User: What is the target?

Model: It is a protein N-acetyltransferase of the RimJ/RimL family, from Halobacillus, or possibly one domain of it.

User: Where does this 79-residue minibinder sit on it?
Target: MIRMAEVCDASDYRDLIENLEAESDFLLFGKGERKSTIEQVEGLIQKVEKEENSTIFLSELNGEVIGHVTVFGGGAPRILHTASVITGVLKEFHGQGSAKELFLRLFEWAEEKGVIRLELTVMVHNERAVHFYEGMGFEKEGVKRQSLIVSGRPVDEYVMAKILV
Starting binder: DDDGDMSWKELFALFAPGFEELFENAKKNGNPNAKQYEYIAKSLKDLAKEAPDDDDDEEAYRKYSPSFYSYVRLFFFRQ

Model: It lies against the target's helix from Glu39 to Lys50, the loop from Leu28 to Ser36, and strands carrying Phe72 and Ile86. All structures and binding effects here are computed, not measured in a laboratory.

User: In the binder's first helix, Phe15 packs against target Gln40, and Leu22 against Glu33 and Arg34. Would Phe15→Arg + Leu22→Ile make the complex more or less stable?

Model: Far less stable, by prediction. The model finds no reliable placement for the binder, and neither mutation can be singled out.

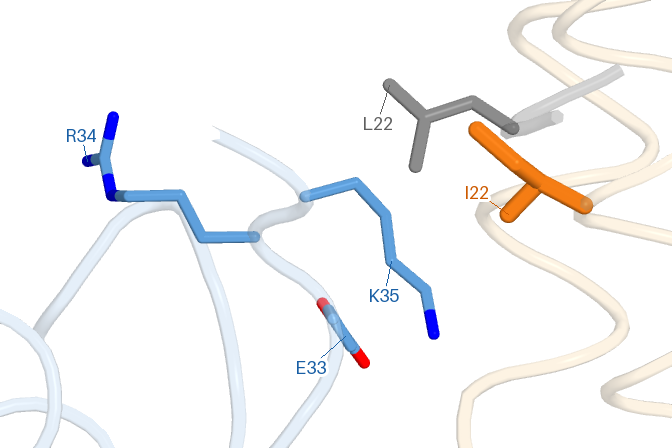
Leu22→Ile near target Glu33, Arg34 and Lys35, with the old side chain gray, the new one orange and target residues blue. Throughout, dashed lines are the polar contacts of just the one model drawn; a bond that most other predictions lack is treated as absent in the text.

User: Binder Leu14, in the first helix, touches target Glu39 and makes a backbone hydrogen bond to Gln40. Tyr61, in the third helix, touches target Glu51. Keep or cut Leu14→Pro + Tyr61→Ile?

Model: Cut; predicted binding worsens sharply, with no dependable docking. Proline may disrupt the helix, though its effect is not isolated.

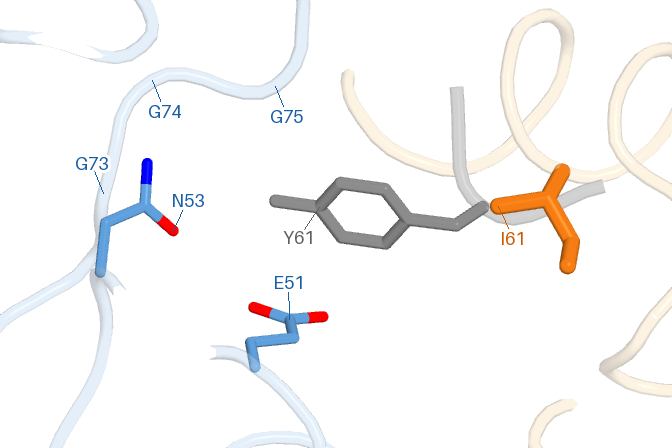
Tyr61→Ile, overlaid on the earlier pose, near target Glu51 and Asn53.

User: Binder Gly18 grazes target Gln40, while third-helix Arg73 packs on Phe72 and hydrogen-bonds to Ser84. Is Gly18→Trp + Arg73→Tyr harmful or helpful?

Model: Harmful, the model says. Trp18 reaches target Phe29 and Arg34, and Tyr73 meets Leu44, Val48, Glu51 and Phe72. The binder shifts, losing the Ser84 bond and its Asp56 salt bridge to target Lys47. The new rings may fit only by displacing it.

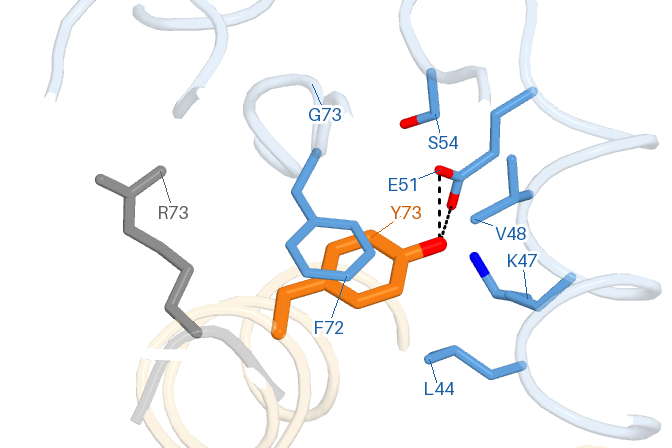
Arg73→Tyr near target Leu44, Val48, Glu51 and Phe72, with the old binder overlaid on the new pose.

User: Binder Leu22 rests on target Glu33 and Arg34. Does Leu22→Glu reduce the hold?

Model: No, the predicted hold is about the same, and the starting design remains the running best. Glu22 only brushes target Arg34, suggesting that leucine's packing here is dispensable.

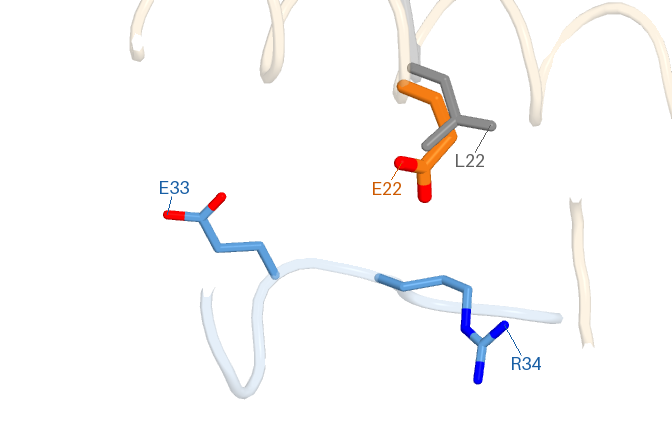
Leu22→Glu beside target Glu33 and Arg34.

User: First-helix Trp8 lies against target Lys47, and binder Leu14 against Glu39 and Gln40. More or less stable with Trp8→Asp + Leu14→Lys?

Model: Much less stable in the prediction, which gives no trustworthy arrangement. The charges look complementary to the target's, but losing hydrophobic packing may cost more than they offer.

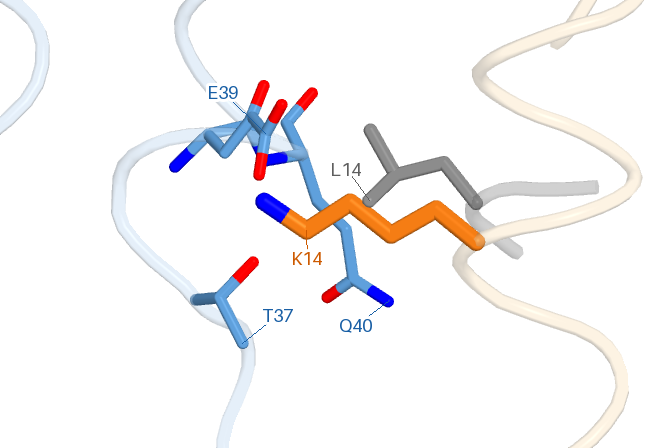
Leu14→Lys, overlaid on the earlier pose, near target Thr37, Glu39 and Gln40.

User: Asn33, in the binder's second helix, has no steady target contact. What is the call on Asn33→Lys?

Model: Keep; predicted binding improves, making this the running best. Lys33 has no steady contact either, and binder Asp5 stops packing on target Lys50. The contacts do not explain the gain.

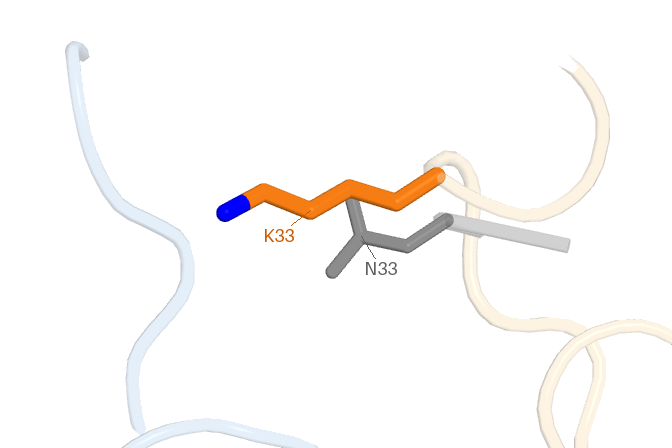
Asn33→Lys, with no target residue close enough to be drawn.

User: Third-helix Phe75 packs on target Arg34, Ser36 and Gln40, with a backbone bond to Arg34. Binder Arg78, just past that helix, touches target Leu28 and forms salt bridges with Glu21 and Glu33, but sits near the like-charged Arg34. Is Phe75→Val + Arg78→Ser helpful or harmful?

Model: Very harmful, as modelled. Val75 merely skims target Phe29 and Lys35, while Ser78 keeps Leu28 and hydrogen-bonds to target Glu21. Valine is probably too small to replace the ring, though the lost salt bridges could also matter.

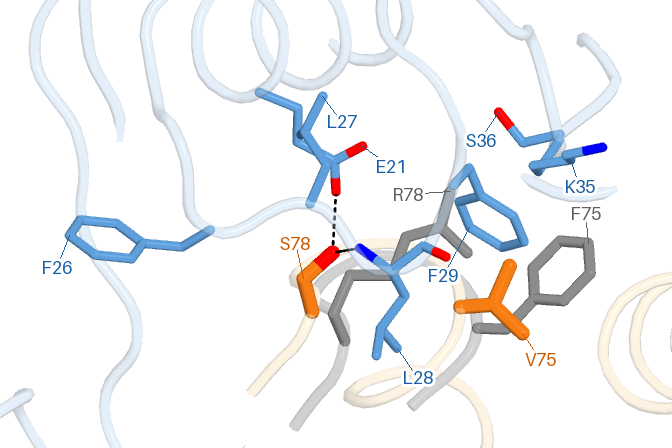
Phe75→Val + Arg78→Ser near target Glu21, Leu28, Phe29 and Lys35.

User: First-helix Glu24 has no steady target contact, and binder Tyr61 now packs on target Lys47, Lys50 and Glu51. Does Glu24→Lys + Tyr61→Gln weaken the hold?

Model: No, the computed hold hardly changes, and the pair is not carried forward. Lys24 stays clear of the target, while Gln61 hydrogen-bonds to Glu51 and the Lys47 backbone. These bonds may offset the lost ring packing and binder Asp56's lost salt bridge.

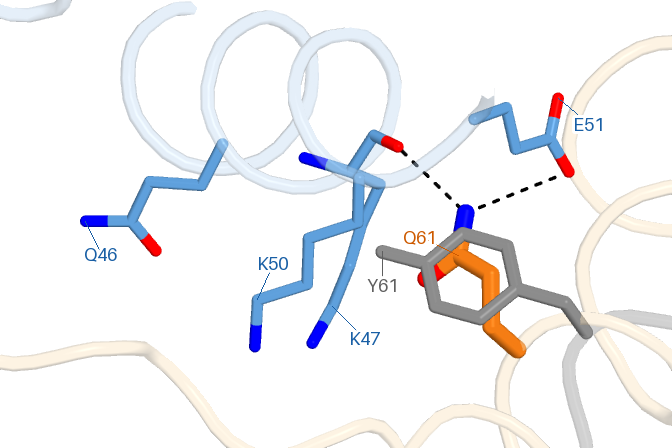
Tyr61→Gln beside target Lys47, Lys50 and Glu51.

User: Val72, in the binder's third helix, touches target Leu44. Would Val72→Lys leave the complex more or less stable?

Model: Far less stable, according to the model, which cannot place the binder with confidence. Burying a long, charged side chain against leucine is the likely problem.

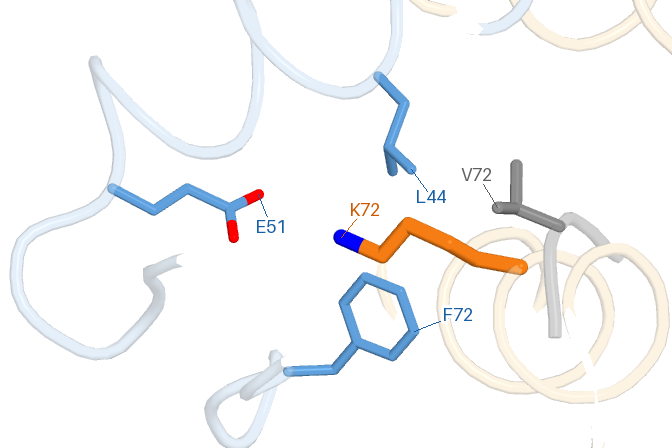
Val72→Lys near target Leu44, Glu51 and Phe72.

User: Binder Leu22 touches target Arg34. Asn31, in a binder loop, packs on target Phe29 and hydrogen-bonds to Glu33. Keep or cut Leu22→Trp + Asn31→Trp?

Model: Cut; expected binding falls steeply, and no convincing complex emerges. One or both tryptophans may crowd the target's loop.

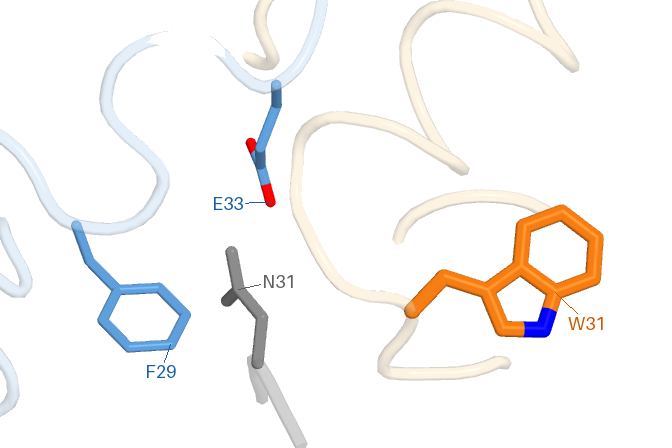
Asn31→Trp, overlaid on the earlier pose, near target Phe29 and Glu33.

User: In the third helix, Phe76 packs on target Ser36, Gln40, Val41 and Leu44, and Phe77 on Ile17, His68, Thr70, Phe72 and Ile86. Does Phe76→Leu + Phe77→Ile harm or help?

Model: It does severe harm in the prediction, and the binder moves. Leu76 has only a backbone bond to target Arg34. Ile77 also bonds there and reaches Tyr13 and Leu44, but loses Ile17 and His68. The smaller side chains seem to fill this largely hydrophobic pocket poorly.

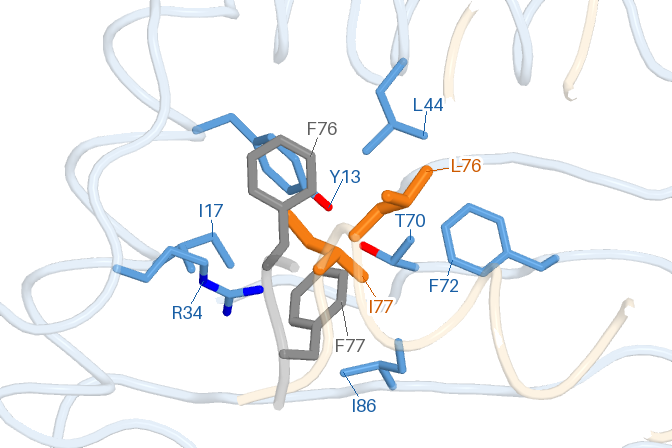
Phe76→Leu + Phe77→Ile among target Tyr13, Ile17, Leu44, Phe72 and Ile86.

User: Binder Phe15 lies on target Gln40. Does Phe15→Tyr loosen the hold?

Model: No, the modelled hold is roughly unchanged, so the running best stands. Tyr15 keeps the packing and hydrogen-bonds to the Gln40 backbone, while binder Phe76 loses touch with Gln40. The hydroxyl appears tolerated without a net benefit.

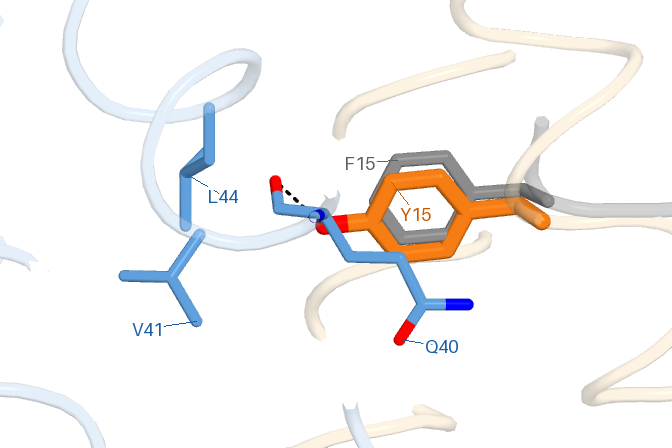
Phe15→Tyr beside target Gln40, Val41 and Leu44.

User: Binder Trp8 packs on target Lys47, and third-helix Pro66 on target Gly75. More or less stable with Trp8→Phe + Pro66→Gly?

Model: Predicted to be much less stable. Phe8 still meets Lys47, but Gly66 has no lasting target contact. Glycine's flexibility may loosen the third helix, although the smaller ring at position 8 could contribute.

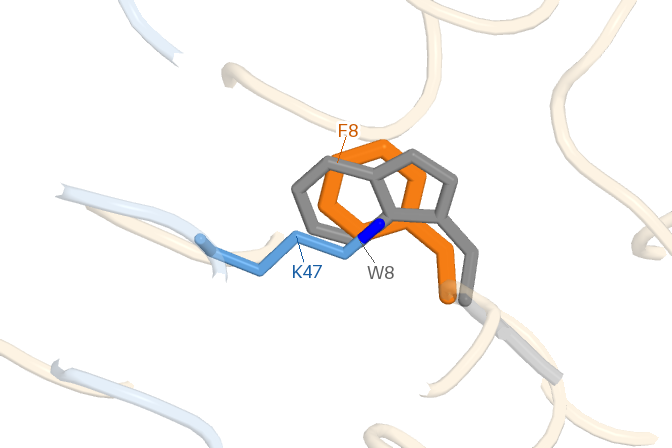
Trp8→Phe beside target Lys47.

User: First-helix Ala26 grazes target Glu33, while binder Asn31 hydrogen-bonds to it and touches Phe29. Your call on Ala26→Val + Asn31→Glu?

Model: Cut; computed binding worsens. Val26 brushes target Phe29, and Glu31 has no steady contact. Repulsion from target Glu33 is plausible, but valine's part cannot be separated.

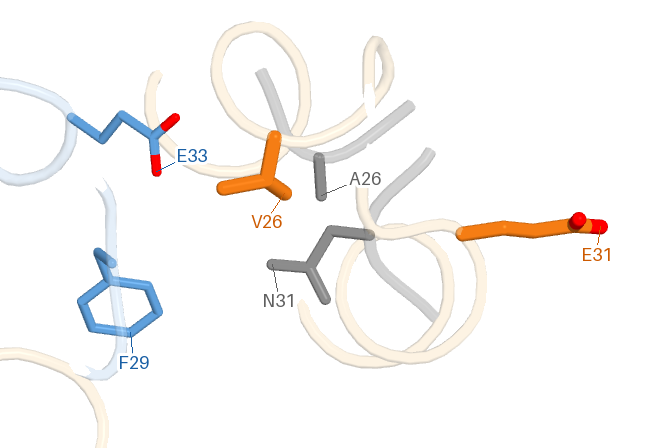
Ala26→Val + Asn31→Glu near target Phe29 and Glu33.

User: Binder Leu14 meets target Glu39 and Gln40, and Phe77 occupies the pocket around Ile17 and Ile86. Is Leu14→Met + Phe77→Tyr harmful or helpful?

Model: Strongly harmful, by prediction. Met14 preserves leucine's contacts, whereas Tyr77 hydrogen-bonds to target Tyr13 and loses His68 and Thr70. That points tentatively to a hydroxyl the pocket accommodates badly.

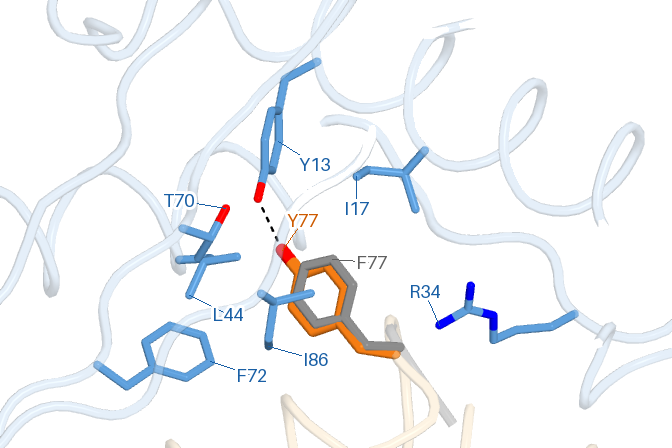
Phe77→Tyr among target Tyr13, Ile17, Thr70, Phe72 and Ile86.

User: Binder Asn31 contacts target Phe29 and Glu33. Arg78 touches target Leu28 and pairs with Glu21 and Glu33, close to Arg34. Does Asn31→Ser + Arg78→Gly reduce the hold?

Model: No, the predicted hold becomes firmer, and this is the new running best. Ser31 only skims target Glu33, and Gly78 lightly touches Leu28, Phe29 and Leu148. Binder Leu22 now packs on Phe29, and binder Asn29 hydrogen-bonds to Glu33.

Less crowding, or less repulsion from target Arg34, may explain it, but neither mutation earns the credit alone. Since the salt bridges appear expendable, Phe75→Val becomes the likelier cause of the earlier loss with Ser78.

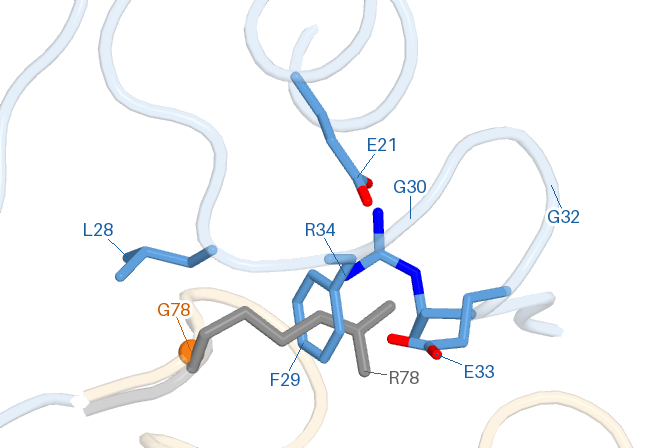
Arg78→Gly near target Glu21, Leu28, Phe29, Glu33 and Arg34.

User: Binder Phe76 packs on target Ser36, Gln40, Val41 and Leu44, with a backbone bond to Arg34. More or less stable with Phe76→Leu alone?

Model: Less stable, as modelled. Leu76 retains the backbone bond but loses the packing, which suggests that this spot needs the ring's reach and breadth.

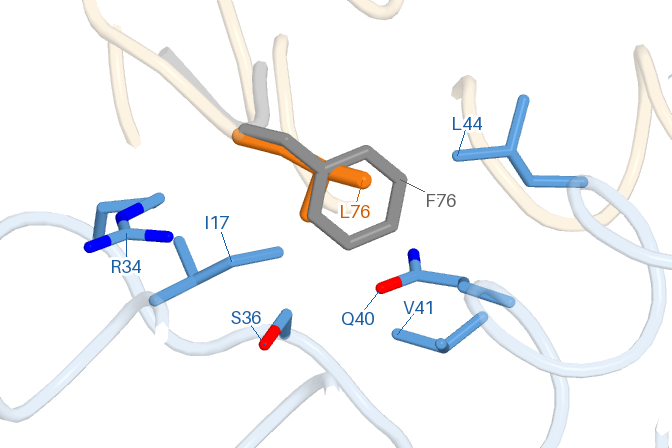
Phe76→Leu near target Arg34, Ser36, Gln40, Val41 and Leu44.

User: Which design is best overall?

Model: The one carrying Asn33→Lys + Asn31→Ser + Arg78→Gly. It is predicted to bind far better than the start, with a confidently modelled interface.
Its sequence: DDDGDMSWKELFALFAPGFEELFENAKKNGSPKAKQYEYIAKSLKDLAKEAPDDDDDEEAYRKYSPSFYSYVRLFFFGQ

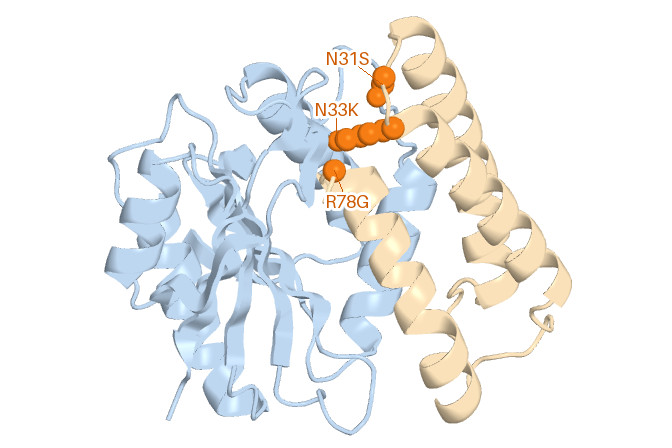
The whole final complex, with the target pale blue, the binder pale orange and side chains that differ from the start as orange spheres.

User: What does this target want from a binder?

Model: The predictions favor a hydrophobic face on the binder's third helix: phenylalanine at 76 against target Val41 and Leu44, and a small nonpolar residue at 72. They also support phenylalanines at 75 and 77 and arginine at 73, though that evidence comes from paired mutations.

In the first helix, Trp8 and Leu14 seem worth preserving against target Lys47 and Gln40, with the same caveat. Binder position 15 accepts phenylalanine or tyrosine, and 22 tolerates glutamate. Near the target's loop around Phe29 and Glu33, the predictions favor small residues at binder positions 31 and 78 together, and they prefer lysine to asparagine at 33 for no evident reason.

They disfavor lysine at binder position 72, shrinking the third helix's rings, adding tryptophans against the target's loop and, less certainly, putting proline or glycine into the contacting helices. An extra hydrogen bond or salt bridge is no guarantee of better predicted binding.